Client: The target is an archaeal Rieske domain-containing protein: MVGQIVSAEENNPWSKVIKSSRLKIGQKKMRSVKEATGLKRRRNIMIARTETGLHATGALCKHMAWPLAWGGKIEGDCITCPLHQSKYDICSGDVKDWSPFPLLPMYGRMLAKMRKERPLEIHEVRDSEGWIEVRLSM

The starting binder is: DIINKIIIQILIDLLARKFQRKWERYQRRARRRADDDDDEIDDRIDDRLDNKMPKYYQAVIAIMRLSSKNPARAIKLILEFLRAI

Modelled complex:
């Protein structure tokens, strides 16, 4: 623990993002959620429902910031960005495949070292009183 | 040609970034006119924006598919889209 951290304890608020019945298994959507209490800013996130349940992640692929809900392909608990074919586990945020040059796959894998892989942020999600709700974890 | 594929990748990334900025501006304008405390309105705004975007990102994906077959034509289409948005 770093003893010099004098942080105000911030509790990000829960946001109702979609009615529970409107997110089917295999679907993903981009929604906005409120940032820390007292701020009027919102942040975009991705929500998805899979066979294992509800998931909330950062909205953007970590390579070039493409919104994953825009054309991303869900297979099991993974999502693949359509722009560069990077693949993430949506439960943990872990990168499963990192390919920044899909038009030249061999060069893309060789060049992957030049851009740092970063996991997706994972946010809190719940189904409460007919609404899916999300709270930013950071 | 390897050079054309590199050019296409750079241009696709630029197009995607311009498209994202345009969407962010639409989102801010929609939110400015709405009461931020109404969850039903927020859901409706996000749903409307989510429903309007498929034609734009489908175009980006289609250009990427074309670029493997006809790089020169893909470059022309990307430039046309960049000028339009």
């Amino acid at each position: 623990m770093v003893g010099q951290i004098v942080s105000a304890e911030e509790n990000n608020p829960w946001s109702k993002v979609i009615k529970s019945s409107r997110l089917k298994i295999g679907q993903k959507k981009m929604r906005s959620v409120k940032e820390a209490t007292g701020l009027k800013r919102r942040r975009n996130i991705m929500i998805a429902r899979t066979e294992t349940g509800l998931h909330a992640t950062g909205a953007l692929c970590k390579h070039m910031a493409w919104p994953l809900a825009w054309g991303g392909k869900i297979e099991g608990d993974c999502i693949t960005c359509p722009l560069h074919q990077s693949k993430y586990d949506i439960c943990s945020g872990d990168v499963k495949d990192w390919s920044p040059f899909p038009l030249l796959p061999m060069y893309g894998r060789m060049l992957a070292k030049m851009r740092k892989e970063r996991p997706l942020e994972i946010h809190e999600v719940r189904d409460s009183e007919g609404w899916i709700e999300v709270r930013l974890s950071m | 040609d390897i050079i054309n594929k590199i050019i296409i990748q750079i241009l696709i990334d630029l197009l995607a970034r311009k498209f994202q900025r345009k969407w962010e501006r639409y989102q801010r304008r929609a939110r400015r006119r709405a009461d931020d405390d109404d969850d039903e309105i927020d859901d409706r705004i996000d749903d409307r924006l989510d429903n309007k975007m498929p034609k734009y990102y489908q175009a980006v994906i289609a250009i990427m598919r074309l670029s493997s077959k006809n790089p020169a034509r893909a470059i022309k289409l990307i430039l046309e889209f960049l000028r339009a948005i």

Consultant: All structures and binding effects here come from computation rather than measurement.

Client: What do the binder mutations Q9→M, D13→L and M64→Y do?

Consultant: They give a predicted loss against the starting design, our reference. Binder Q9 and D13 both hydrogen-bond to target H84, which their nonpolar replacements cannot do. The pose shifts, and Y64's new bond to H84 apparently fails to compensate.

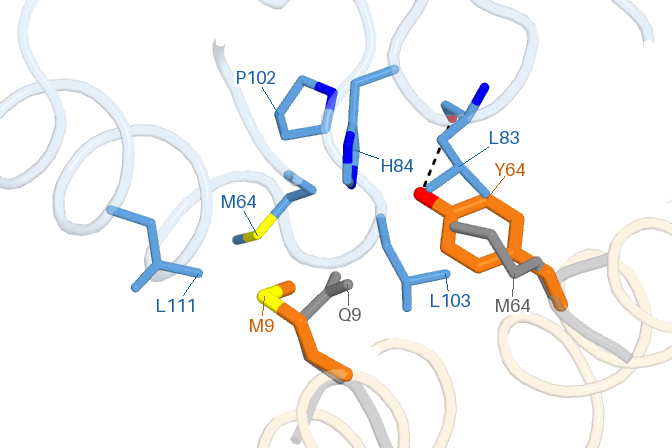
Q9→M and M64→Y near target M64, L83 and H84, with old side chains gray, new ones orange and target residues blue. In every panel, a dashed line is a polar contact in that particular model; some don't hold up in repeat predictions, and the text doesn't count them.

Client: How about W23→P, E40→Y and S67→N?

Consultant: That mutant is far less likely to bind, by the model, and cannot be placed reliably. It gives up W23, which rests on target M30, N44 and W70, and E40's salt bridge to target K19. Proline may also disrupt the first helix.

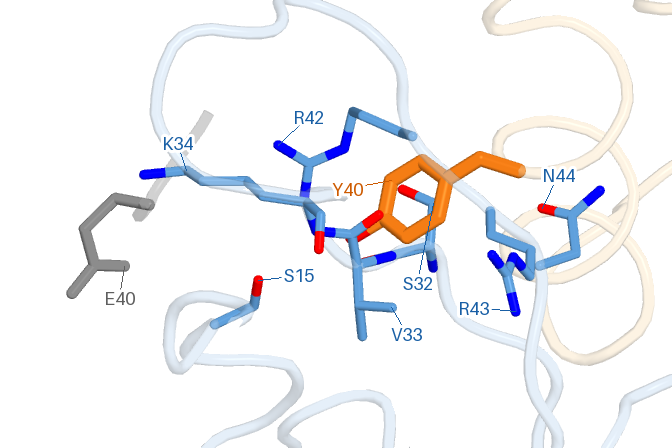
E40→Y overlaid on the reference pose, near target S32, K34 and R42.

Client: And K5→R, I12→R and D50→N?

Consultant: The set is predicted to be damaging. R5 still touches target L104 and R12 reaches target F101, but N50 trades a salt bridge with target K29 for hydrogen bonds to M30's backbone and W70. Losing that charge pair may contribute.

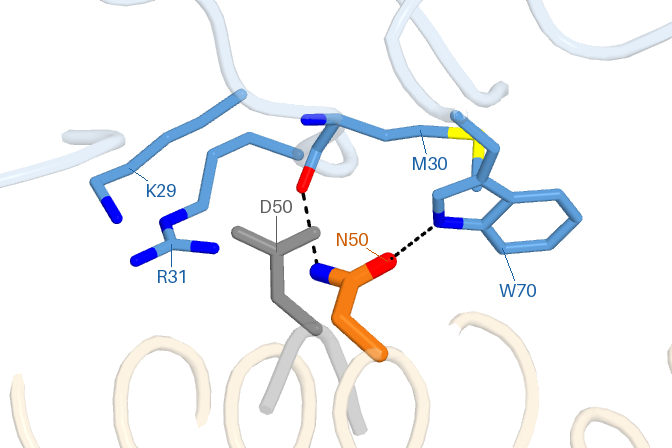
D50→N beside target K29, M30 and W70.

Client: What happens with D39→N and M53→S?

Consultant: They are predicted to destabilize the complex, and the pose is uncertain. Asparagine lacks the charge that pairs D39 with target K16, while serine is probably too short to replace M53 against target W70.

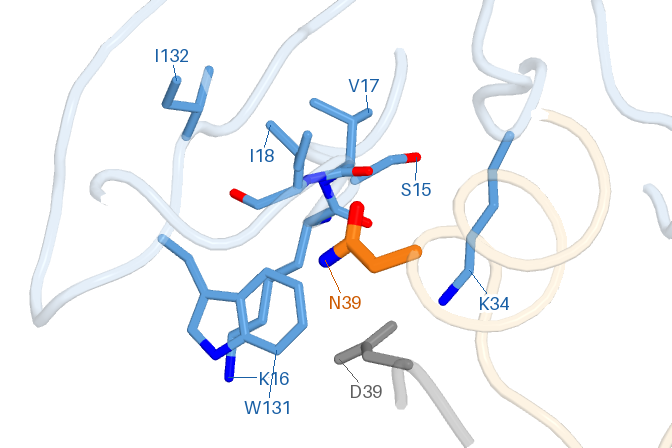
D39→N overlaid on the reference pose, near target K16 and W131.

Client: What about D13→N, Q27→Y and D50→V?

Consultant: A large predicted loss, with no trustworthy pose. The original residues make polar links to target H84, N44 and K29, respectively. Valine cannot keep the K29 salt bridge, though any of the three could be responsible.

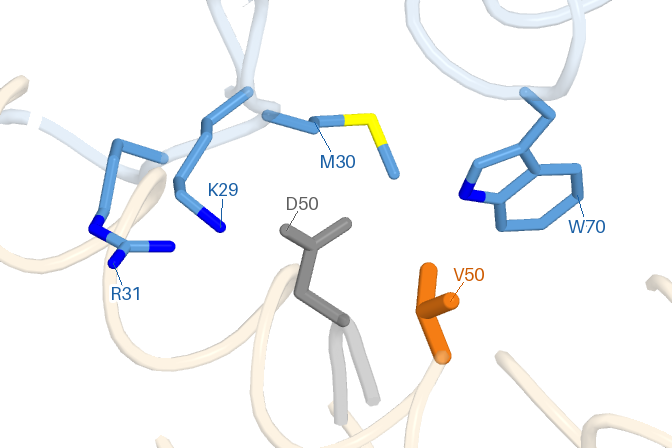
D50→V overlaid on the reference pose, near target K29 and R31.

Client: How does A16→Q with F19→N and D46→E fare?

Consultant: Binding is less likely, by the model, and the placement is unresolved. A16 and F19 lie against target W66, with F19 also on W70, and these rings may suit the polar amides poorly. Lengthening D46 could also disturb its hydrogen bonds to target S32.

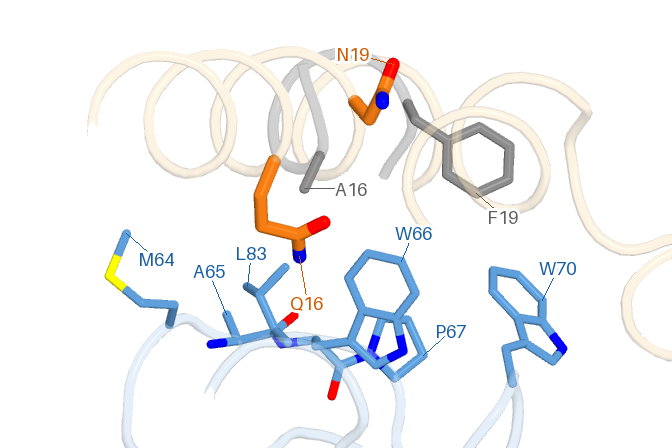
A16→Q and F19→N near target W66 and W70.

Client: And I6→Y, D39→I and D50→N?

Consultant: These are predicted to be damaging, leaving no dependable pose. I6 only grazes target L104, whereas the aspartates pair with target K16 and K29. Removing both charges plausibly weakens the second helix's hold.

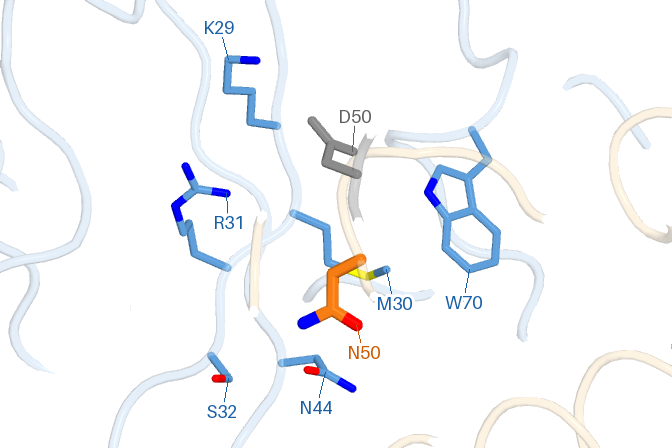
D50→N near target K29, R31 and W70.

Client: What comes of I8→H, E40→F and V60→M?

Consultant: A large predicted loss, without a credible pose. Phenylalanine cannot replace E40's salt bridge to target K19, and methionine may fit less neatly than V60 against target W66. I8 has only a glancing contact with target L103 to lose.

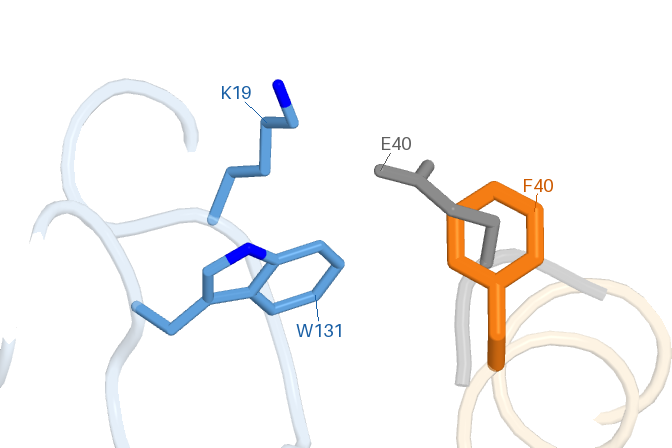
E40→F beside target K19 and W131.

Client: What about K5→E and I6→A?

Consultant: They bring a large predicted gain, and this mutant becomes the reference. K5 merely rests on target L104, but E5 lies along L104 through Y107 and hydrogen-bonds to the backbone of M106 and Y107. Those residues sit at the start of a target helix, where exposed backbone NH groups suit a carboxylate. The pose shifts and A6 meets Y107, perhaps because its small size allows a closer approach. Neither mutation can be credited alone.

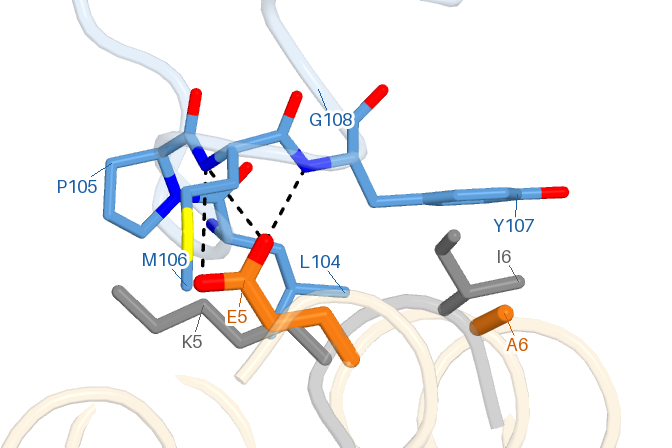
K5→E and I6→A beside target L104, M106 and Y107.

Client: From there, what do I12→L, P54→G and Y57→L do?

Consultant: They are predicted to destabilize the complex greatly. Y57 spans target W66, W70 and G71, while the smaller leucine misses W66. Neither L12 nor G54 holds a lasting contact, and in the shifted pose E5 loses its bond to target M106.

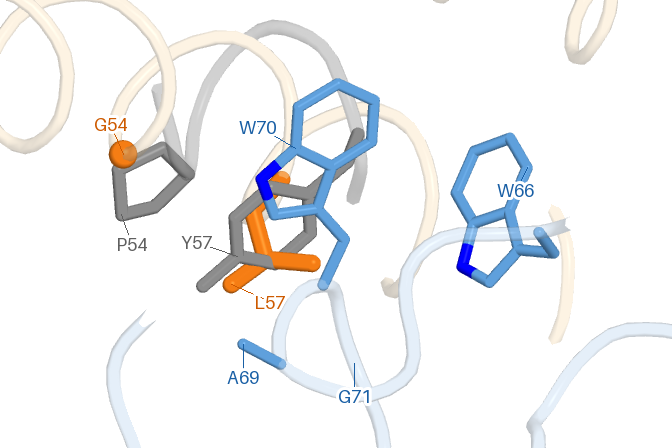
Y57→L and P54→G near target W66, W70 and G71.

Client: And Q9→E, A16→T and E24→N?

Consultant: The combination is predicted to be advantageous and becomes the reference. E9 keeps the hydrogen bond to target H84 and now packs against it too, although it leaves target M64. T16 stays on target W66, N24 still bonds to target N44, and binder Q27 gains a bond to target S32. These modest differences do not single out a cause.

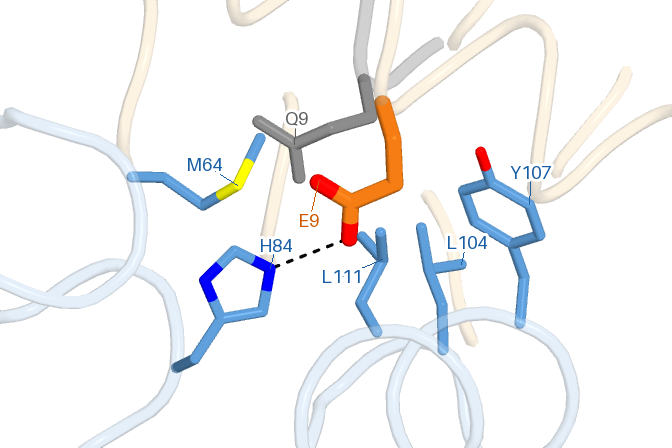
Q9→E among target H84, L104 and Y107.

Client: How do R28→D, E40→D and S68→A compare?

Consultant: By the model, the mutant is much less likely to bind. D40 keeps the charge but seems too short to hold target K19, which pairs with binder D43 instead. Binder D39 also loses target K16. Positions 28 and 68 make little contact before or after.

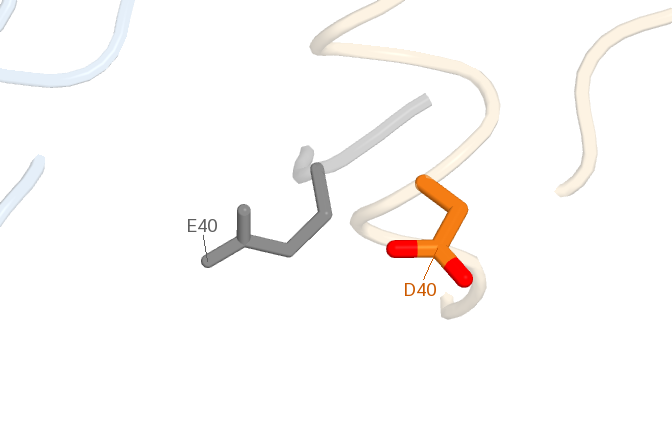
E40→D, with no target residue close enough to draw.

Client: What about A6→Y and I61→M?

Consultant: The predicted loss is large. Y6 still contacts target Y107, but where I61 sits against target W66 and P82, methionine only brushes P82. Binder Q20 also comes off target P67 and W70, suggesting a poorer central fit.

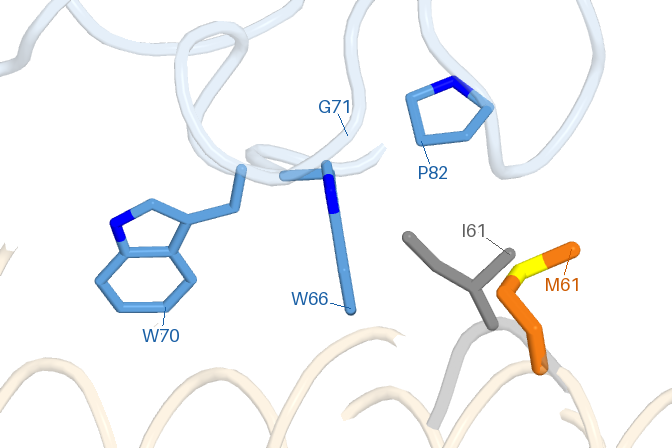
I61→M near target W66 and P82.

Client: And D13→E, D42→K and Y57→L?

Consultant: They are predicted to be highly damaging. Yet E13 gains a salt bridge to target R115, L57 keeps both target tryptophans, and position 42 stays free of the target. Binder E9 loses target L104 and Q20 loses W70, but the contacts do not readily explain so large a drop.

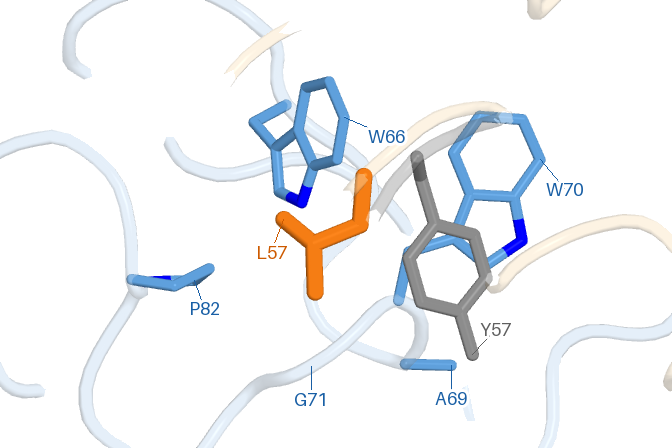
Y57→L beside target W66, W70 and G71.

Client: What do W23→F and D47→Q change?

Consultant: They are predicted to be tolerated, with no clear gain, so the reference stays. Phenylalanine covers target M30 and W70 as tryptophan does, and Q47 replaces the salt bridge to target R22 with a hydrogen bond.

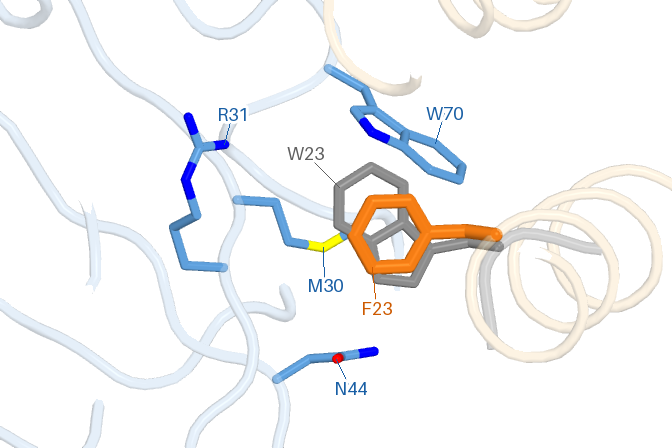
W23→F beside target M30 and W70.

Client: And W23→F paired with M64→I?

Consultant: Predicted binding is essentially unchanged, and the reference stands. F23 keeps the same partners, and I64 preserves the nonpolar contact with target L83 and L103. Binder Q27 loses its bond to target S32 at little apparent cost.

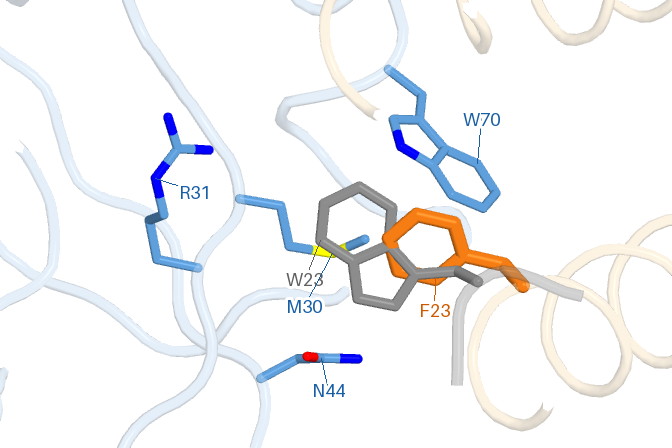
W23→F near target M30, N44 and W70.

Client: How about I2→Y, N24→L and I61→W?

Consultant: These are predicted to destabilize the complex severely. Y2 keeps target M106 but loses Y107, and leucine cannot make N24's hydrogen bond to target N44. W61, like methionine there, loses target W66 and scarcely reaches P82, suggesting that isoleucine's compact shape matters.

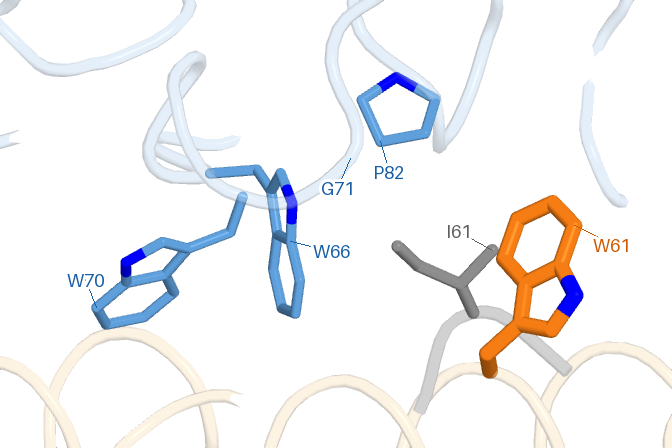
I61→W near target W66 and P82.

Client: Which design is best overall?

Consultant: The one carrying K5→E, I6→A, Q9→E, A16→T and E24→N. It is far more likely to bind than the start, by the model, and its interface is confidently predicted.

Its sequence is: DIINEAIIEILIDLLTRKFQRKWNRYQRRARRRADDDDDEIDDRIDDRLDNKMPKYYQAVIAIMRLSSKNPARAIKLILEFLRAI

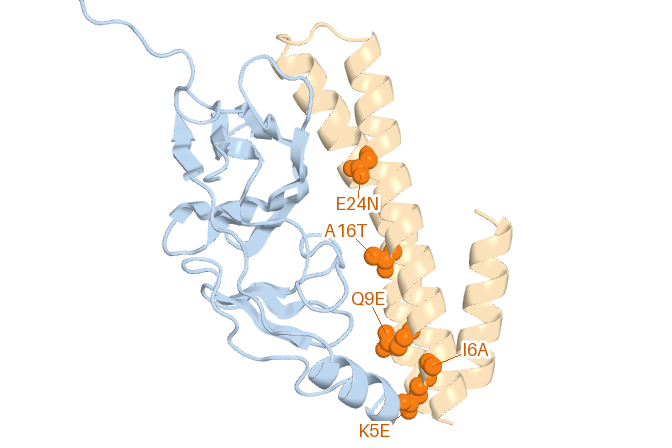
The final complex, with the target pale blue, the binder pale orange and mutated side chains as orange spheres.

Client: So what does this target want from a binder?

Consultant: On the first helix, the predictions favor glutamate at 5 for the backbone of target M106 and Y107, alongside a small residue at 6 and a hydrogen-bonding side chain at 9 for target H84.

In the middle, they favor covering target W66 and W70 with binder F19, an aromatic at 23, M53, Y57, V60 and a compact I61. Position 23 accepts tryptophan or phenylalanine, and 64 accepts methionine or isoleucine.

Along the second helix, they favor acids facing the target's basic residues: D39 for K16, E40 for K19, D43 for R22, and D46 and D50 for R31 and K29. Nearby, position 47 tolerates glutamine.

The predictions argue against neutralizing 39 or 50, shortening or neutralizing E40, putting leucine at 57, enlarging 61 or placing proline at 23. Because the mutations come in groups, each of these preferences remains an inference.